Engineer: How does a nanobody grip a site made mostly of loops, where hydrophobic side chains lie among charges of both signs? The target is an NAD(P)-dependent dehydrogenase of the short-subunit alcohol dehydrogenase family, from Actinomycetes.

Target sequence: MPSVIVVGVGPGIGTSVARRFAREGFTVGLIARREETVAAAAEAVGGTTWTRTADATDEKALRAALRAFVDEHGTPDVVVYNAAIIRTDEPGELDQQTMLDTYAVNVVGAITTAGELLPEMTGTFVVTSGMVRPDPALTSLSLGKVGVRGLVELLNAWRPEVHTASVTVGGPVEPGGPWDPDEIAEHYWELHTGAVTDREVRHGC

Starting nanobody: QLQLVESGGGLVQAGGSMRLSCAASRNFGDHYVGWHRQAPGKQRELVAKILGEYITYADSVKGRFTISRDNTKNTVYLQMNSLKVEDTAVYYCAAEHSYDDETYWGQGTQVTVSS

Structure prediction before any mutation:
């Protein structure tokens, strides 16, 4: 049975990706920080899902959640890292601790996820990215998304058996808008099937 | 808990202007914000959403409405110009925390545009 884990399964892109793979008969693992979030995602995806709460900044908890999925369902064919903190901040107002806290979610959680799973995977790892043009009003997010795009290059070099890519979203996600999460989710499927072999896929950029 | 309180609604003649405000109970620099509206008998729809310099407007309001945000006052605004009767709705402020995947809604403010 093919399987996917979505880390950061919020109501936007995360849920749309999970539902897209569930439609194809995948076993779907749903991970988010809050129980309310995973429950809402499971309901929106439908059918039988695997759910777990883990804070991406808690390295041990995130590794344990990923390992629990593997213990029950085996190594996933696809892993999606979609967790992010979006924060309005400017370079002159951004203190060190705030930058470190946002980077822990926006970049380090993806490193933790890759470190746990990629050594045993041969499928696809996808990271949600954005901020193609840096925005001084979104300094921490802009730096995090640059970090994620750099991580994609590092992971492909480290584990060439896994196709690692980013889906880079160009604006605010909203159903029915130019950045519709269901339309965005198709890129994740196409990366899995090999219809797209690029390391970066851009949506409305 | 983040609480949002809209203000500035009321009755206005077609062609007029109105500014809505949404005050947050605490700093919401880690949220992105938008306005939605719900006319009688219709589904709630996006009006505007702001993320840094990136702004999305509904087609029906583009060129007439402007969203803005003042984080020092924990407030988001919607300036509505050239108002039309079809803009009549309850307007809701929404704030989304990306990592908690939580959307907070205000109680809404009525905007009525008379012909």
């Amino acid at each position: 049975m093919p399987s996917v884990i979505v880390v950061g399964v919020g109501p936007g892109i995360g849920t749309s990706v999970a539902r897209r793979f569930a439609r194809e008969g995948f076993t779907v693992g749903l991970i988010a920080r809050r129980e309310e979030t995973v429950a809402a995602a499971a309901e929106a995806v439908g059918g039988t899902t695997w759910t777990r709460t883990a804070d991406a900044t808690d390295e041990k908890a995130l590794r344990a959640a990923l390992r629990a999925f593997v213990d029950e369902h085996g190594t996933p064919d696809v892993v999606v890292y979609n967790a992010a903190i979006i924060r309005t901040d400017e370079p002159g107002e951004l203190d060190q601790q705030t930058m470190l806290d946002t980077y822990a979610v926006n970049v380090v959680g993806a490193i933790t996820t890759a470190g746990e799973l990629l050594p045993e995977m041969t499928g696809t790892f996808v990271v949600t990215s954005g901020m193609v043009r840096p925005d001084p009003a979104l300094t921490s997010l802009s730096l995090g998304k640059v970090g994620v795009r750099g991580l994609v290059e590092l992971l492909n070099a480290w584990r060439p058996e896994v196709h690692t890519a980013s889906v880079t979203v160009g604006g605010p996600v909203e159903p029915g808008g130019p950045w519709d999460p269901d339309e965005i989710a198709e890129h994740y499927w196409e990366l899995h099937t090999g219809a797209v072999t690029d390391r970066e896929v851009r949506h409305g950029c | 808990q983040l609480q949002l309180v809209e203000s500035g609604g009321g009755l206005v003649q077609a062609g007029g202007s109105m500014r809505l405000s949404c005050a947050a109970s605490r700093n919401f620099g880690d949220h992105y914000v938008g306005w939605h509206r719900q006319a009688p008998g219709k589904q709630r729809e996006l009006v505007a959403k702001i993320l840094g310099e990136y702004i999305t407007y509904a087609d029906s309001v583009k060129g007439r409405f402007t969203i803005s945000r003042d984080n020092t006052k924990n407030t988001v605004y919607l300036q509505m110009n050239s108002l039309k009767v079809e803009d009549t709705a309850v307007y809701y402020c929404a704030a989304e925390h990306s990592y908690d995947d939580e959307t907070y809604w205000g109680q809404g403010t009525q905007v009525t545009v008379s012909s």

Analyst: Every structure and binding effect we discuss is a computed prediction, not an experimental finding. Numbering runs sequentially along each chain, with no antibody scheme. Substitutions are always in the binder, and each variant is compared with the incumbent, the best design so far.

Engineer: Is D100→S, in CDR3, likely to gain or lose affinity?

Analyst: It is predicted to lose affinity, so the start remains the incumbent. Serine removes a negative charge, but neither design can be placed reliably on the target, so contacts cannot explain the loss.

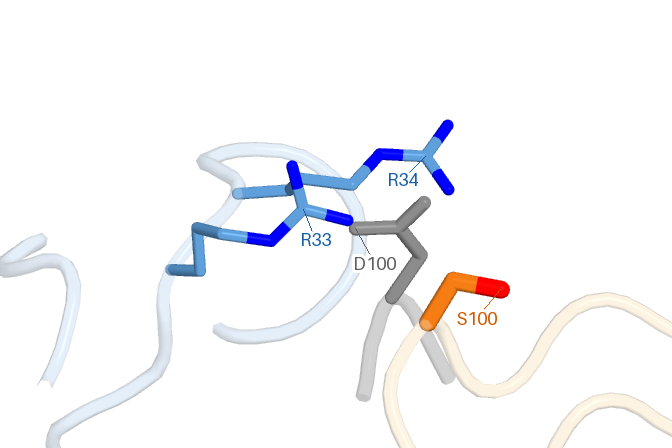
D100→S near target R33 and R34, with the old side chain gray, the new one orange and target residues blue. These views use one predicted model apiece and draw its polar contacts as dashes; the description keeps to bonds found in a majority of the models.

Engineer: Would you expect G29→N + E53→R to destabilise the complex?

Analyst: No, the complex is predicted to be stabilised, and this becomes the incumbent. A defined binding mode appears. In CDR1, N29 rests against target R87 and T88 and hydrogen-bonds to the T88 backbone. In CDR2, R53 forms a salt bridge with target D135 and hydrogen-bonds to the backbones of R133 and P134. The old glutamate may have repelled D135, though neither substitution can be credited alone.

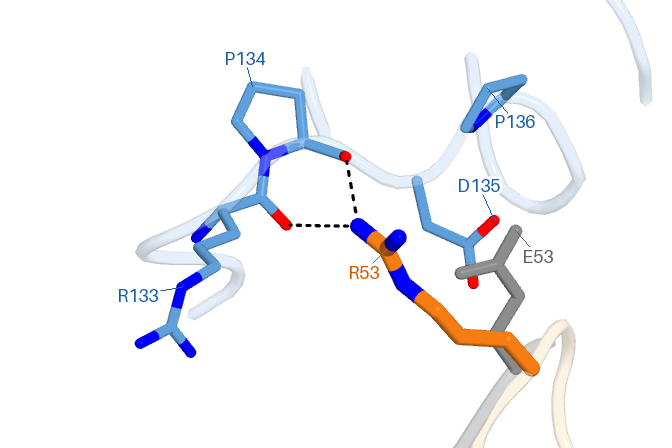
E53→R beside target R133, P134, D135 and P136.

Engineer: Would swapping the incumbent for the S98→L variant improve our hit?

Analyst: No, a large predicted setback. In CDR3, S98 lies against target I86 and hydrogen-bonds to the backbones of A84 and I86. With leucine, the binder has no dependable placement. A small polar side chain probably suits this close approach to the target's main chain.

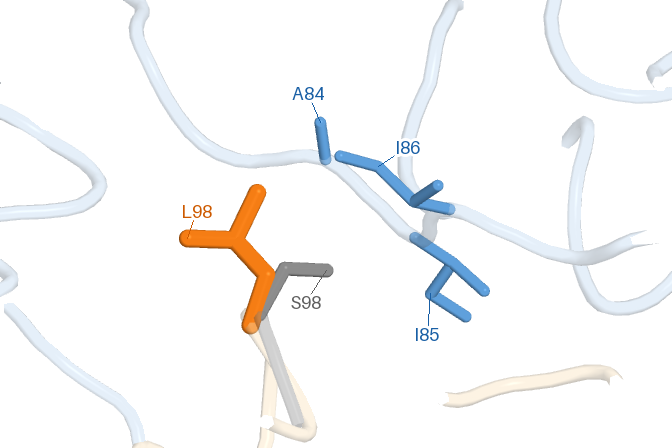
S98→L beside target A84, I85 and I86.

Engineer: If the incumbent acquires N29→S + S98→E + E102→Y, which way does binding move?

Analyst: Sharply downward, by prediction. The binding mode becomes uncertain after changes to three attachments: N29 to target T88, S98 to the target backbone, and the salt bridge from E102 to target R34. Losing serine 98 could suffice, given the leucine result, but the effects are not separated here.

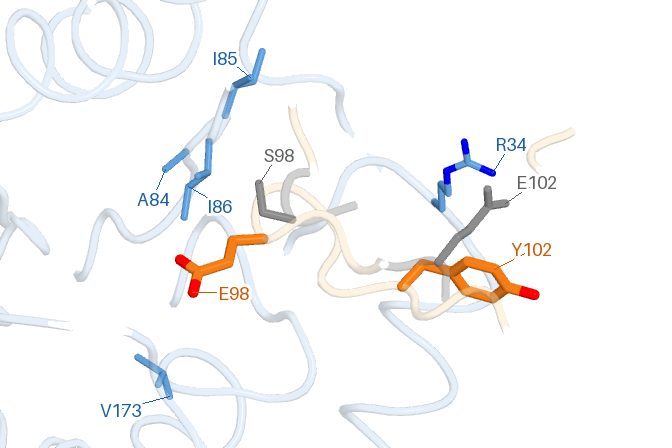
S98→E + E102→Y with target R34, A84, I85 and I86.

Engineer: Assess E102→Y alone: does it gain or lose affinity?

Analyst: Likely neither; predicted affinity holds, and the incumbent stays. Tyrosine gives up the salt bridge but still leans on target R34, while binder N29 and N71 gain hydrogen bonds to target T88. This suggests the previous loss owes more to the other substitutions.

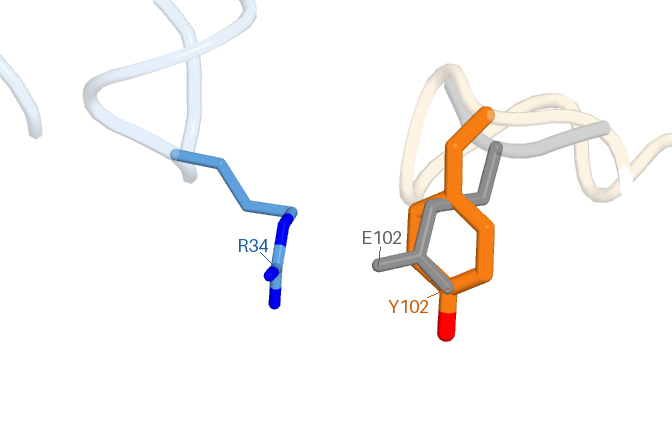
E102→Y beside target R34.

Engineer: Would E102→D destabilise the complex?

Analyst: No, modelled stability stays about the same, so E102 is retained. The shorter aspartate keeps the salt bridge to target R34 without the packing, and binder Y99 stops packing against target D55. Position 102 appears to manage with either charge pairing or packing.

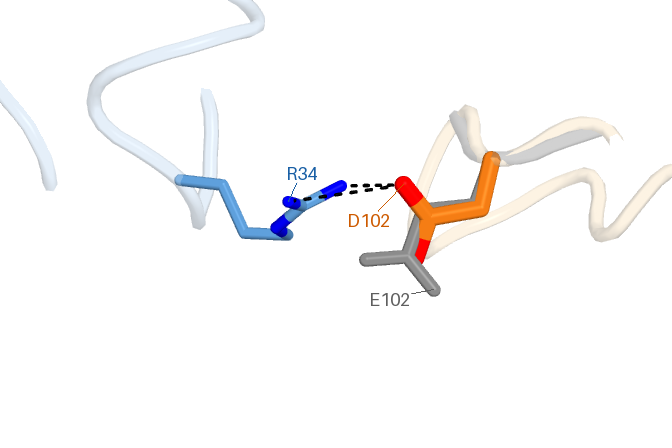
E102→D beside target R34.

Engineer: Would L51→M + Y99→S + D100→W give us a better hit?

Analyst: No, a major setback in predicted binding. In the incumbent, L51 contacts target I86 and L138, and D100 pairs with target R33. Binder Y99 nestles among target R33, A83, I85 and V105, hydrogen-bonding to D55 and the A56 backbone. The variant has no trustworthy placement. Removing both the ring and the charge plausibly undermines CDR3, but the blame cannot be apportioned.

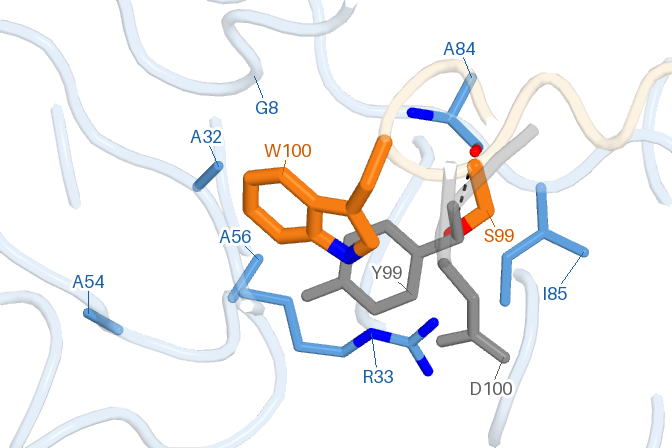
Y99→S + D100→W with target R33, A56, A84 and I85.

Engineer: Suppose the incumbent acquires Y99→F. Where does binding go?

Analyst: Downward, the predictions say. The ring still meets target R33, I85 and V105, but the hydrogen bonds to D55 and the A56 backbone disappear, along with packing against D55 and A83. Only a hydroxyl is removed, so this pocket seems to want a ring with a polar tip.

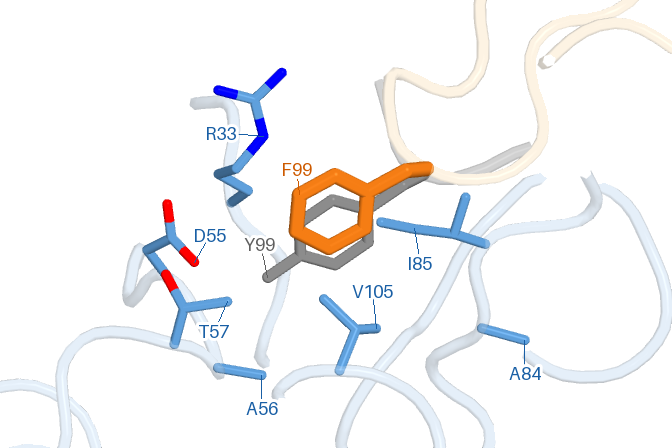
Y99→F among target R33, D55, A56, I85 and V105.

Engineer: Is D101→L likely to gain or lose affinity?

Analyst: It is expected to gain, and becomes the incumbent. D101 sits against target P11 and T37, hydrogen-bonding to the latter, whereas leucine only grazes G10, P11, R34 and T37. Packing shifts elsewhere: binder Y54 gains target I86 and binder Y99 gains target A84, for example, while binder Y32 loses I86. The contacts do not clearly explain the gain; perhaps an uncharged residue is cheaper to withdraw from water here.

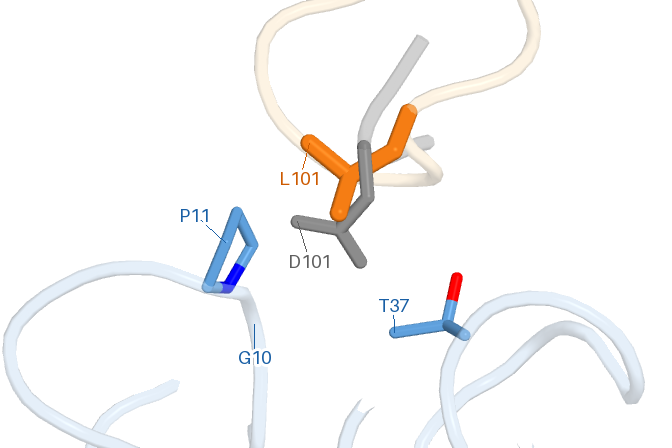
D101→L beside target G10, P11 and T37.

Engineer: Would you expect D30→Y + D100→K to destabilise the complex?

Analyst: Yes, severe destabilisation is predicted, and no reliable arrangement remains. Binder D30 lies against target I85 and R87, while binder D100 contacts target R34 and forms a salt bridge with R33. Lysine may be repelled by those arginines, and tyrosine may crowd its neighbours. Either or both could be responsible.

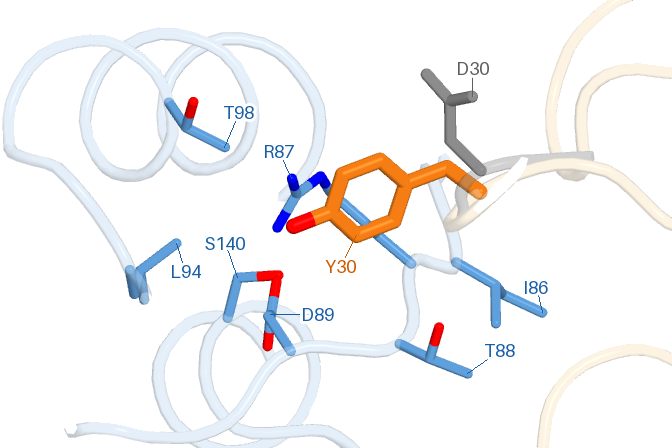
D30→Y, laid onto the earlier design's pose, near target I86, R87, T88 and D89.

Engineer: Would trading the incumbent for G52→A + Y54→F + L101→Y improve our hit?

Analyst: Yes, a predicted improvement, and all three carry forward. G52 only brushes target T88, whereas alanine settles against L138. F54 preserves tyrosine's contacts with target I86, L138 and P172. Y101 lies against target G10, P11 and T37, which leucine scarcely reaches, and the binder's D100 backbone gains a hydrogen bond to T37. Fuller packing is a plausible cause, with credit going to the set.

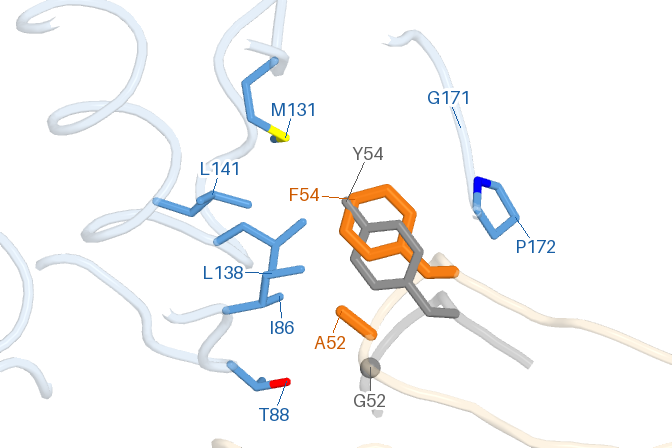
G52→A + Y54→F with target I86, M131, L138 and P172.

Engineer: If we add L51→V + R53→S, which direction does binding take?

Analyst: Predicted binding moves down. The shorter valine hardly reaches target I86, and binder F54 loses its packing there too. Serine hydrogen-bonds to target D135 but cannot replace arginine's salt bridge. Both the thinner hydrophobic contact and the missing charge may contribute.

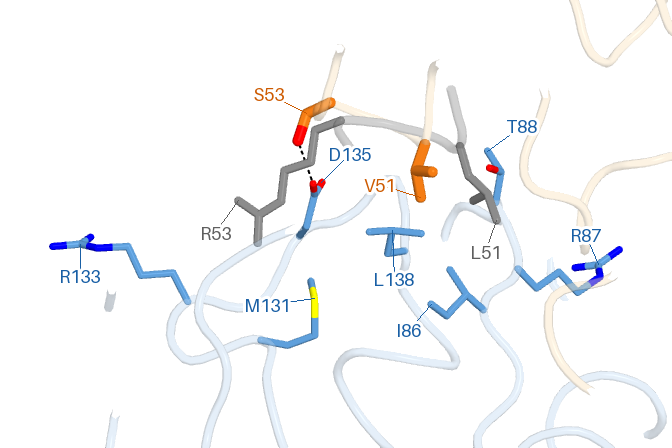
L51→V + R53→S with target I86, R133, D135 and L138.

Engineer: Assess whether Y99→E gains or loses affinity.

Analyst: It is predicted to lose heavily. Of tyrosine's target contacts, glutamate keeps only A84. The binder shifts, and new contacts from its D100 and Y101 come with losses at its D30, F54 and T56. A carboxylate probably fits poorly in a partly hydrophobic pocket that already holds target D55.

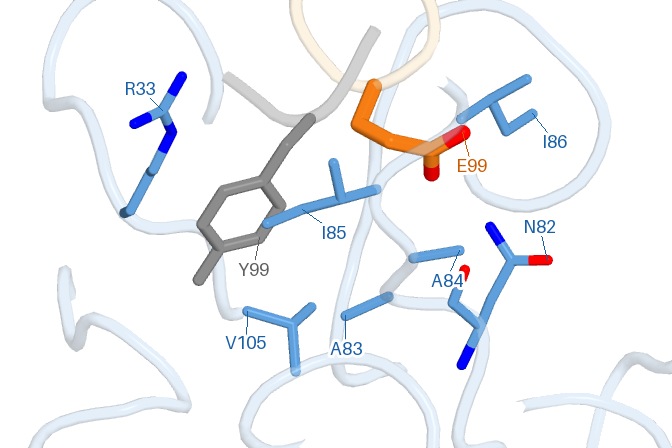
Y99→E among target R33, A84, I85 and V105.

Engineer: Would Y32→F make the complex less stable?

Analyst: No, computed stability is essentially unchanged, and Y32 stays. Phenylalanine rests against target I86, which tyrosine only skims, and binder F54 picks up target G171. The hydroxyl seems dispensable, yet the added contact brings no evident benefit.

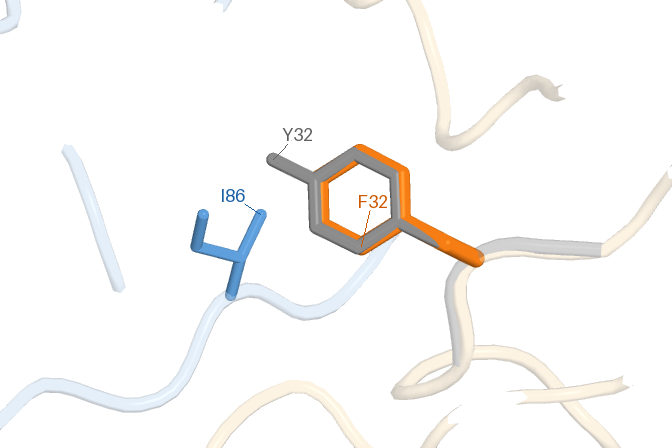
Y32→F beside target I86.

Engineer: Would switching to H97→D + S98→I improve our hit?

Analyst: No, it is a large predicted setback. H97 has only glancing contact with target I85, and aspartate makes no lasting contact. Isoleucine still meets target I86 but loses serine's hydrogen bond to its backbone, while binder D30, F54 and Y99 each lose some packing. This fits a need for serine at 98, although the new charge may also matter.

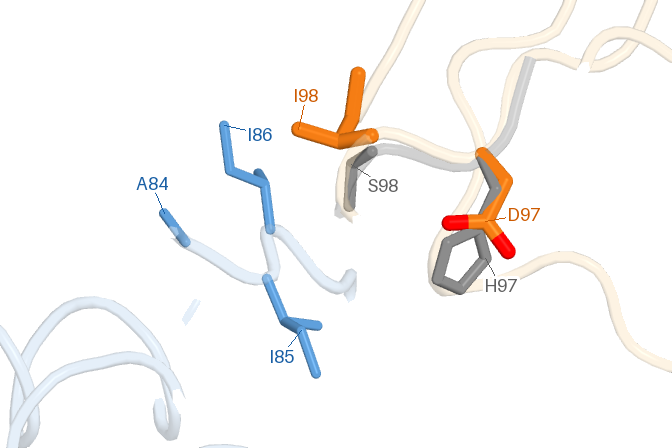
H97→D + S98→I beside target A84, I85 and I86.

Engineer: Which design is best overall?

Analyst: The one carrying G29→N + G52→A + E53→R + Y54→F + D101→Y. Its predicted binding is far better than the start's, and its interface is modelled with confidence.

Final sequence: QLQLVESGGGLVQAGGSMRLSCAASRNFNDHYVGWHRQAPGKQRELVAKILARFITYADSVKGRFTISRDNTKNTVYLQMNSLKVEDTAVYYCAAEHSYDYETYWGQGTQVTVSS

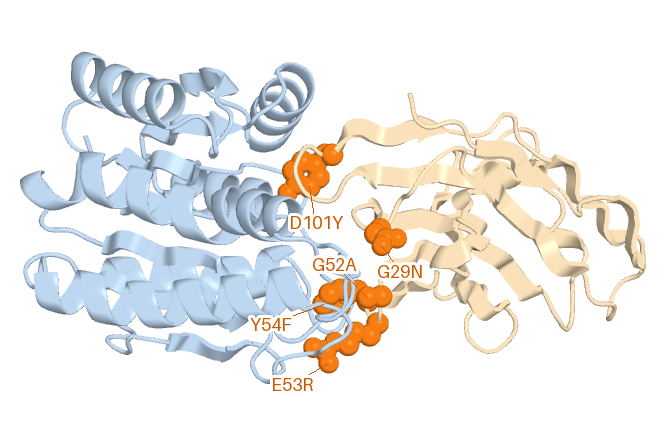
The final complex, with the target pale blue, the binder pale orange and side chains that differ from the start as orange spheres.

Engineer: What does this target want from a binder?

Analyst: In CDR3, the predictions favor a small hydrogen-bonding serine at 98 against the target's I86 backbone, and a tyrosine at 99 whose ring meets target I85 and V105 while its hydroxyl reaches D55. They also favor an acid at 100 facing target R33, and a bulky uncharged residue at 101 near target P11.

Support elsewhere comes from grouped substitutions: asparagine at 29 for target T88, aspartate at 30 beside target R87, arginine at 53 for target D135, and hydrophobic residues at 51, 52 and 54 over target I86, L138 and P172. Binder positions 32 and 102 tolerate the alternatives tried. The predictions argue against enlarging 98, stripping the ring or hydroxyl from 99, and removing or reversing the charge at 100.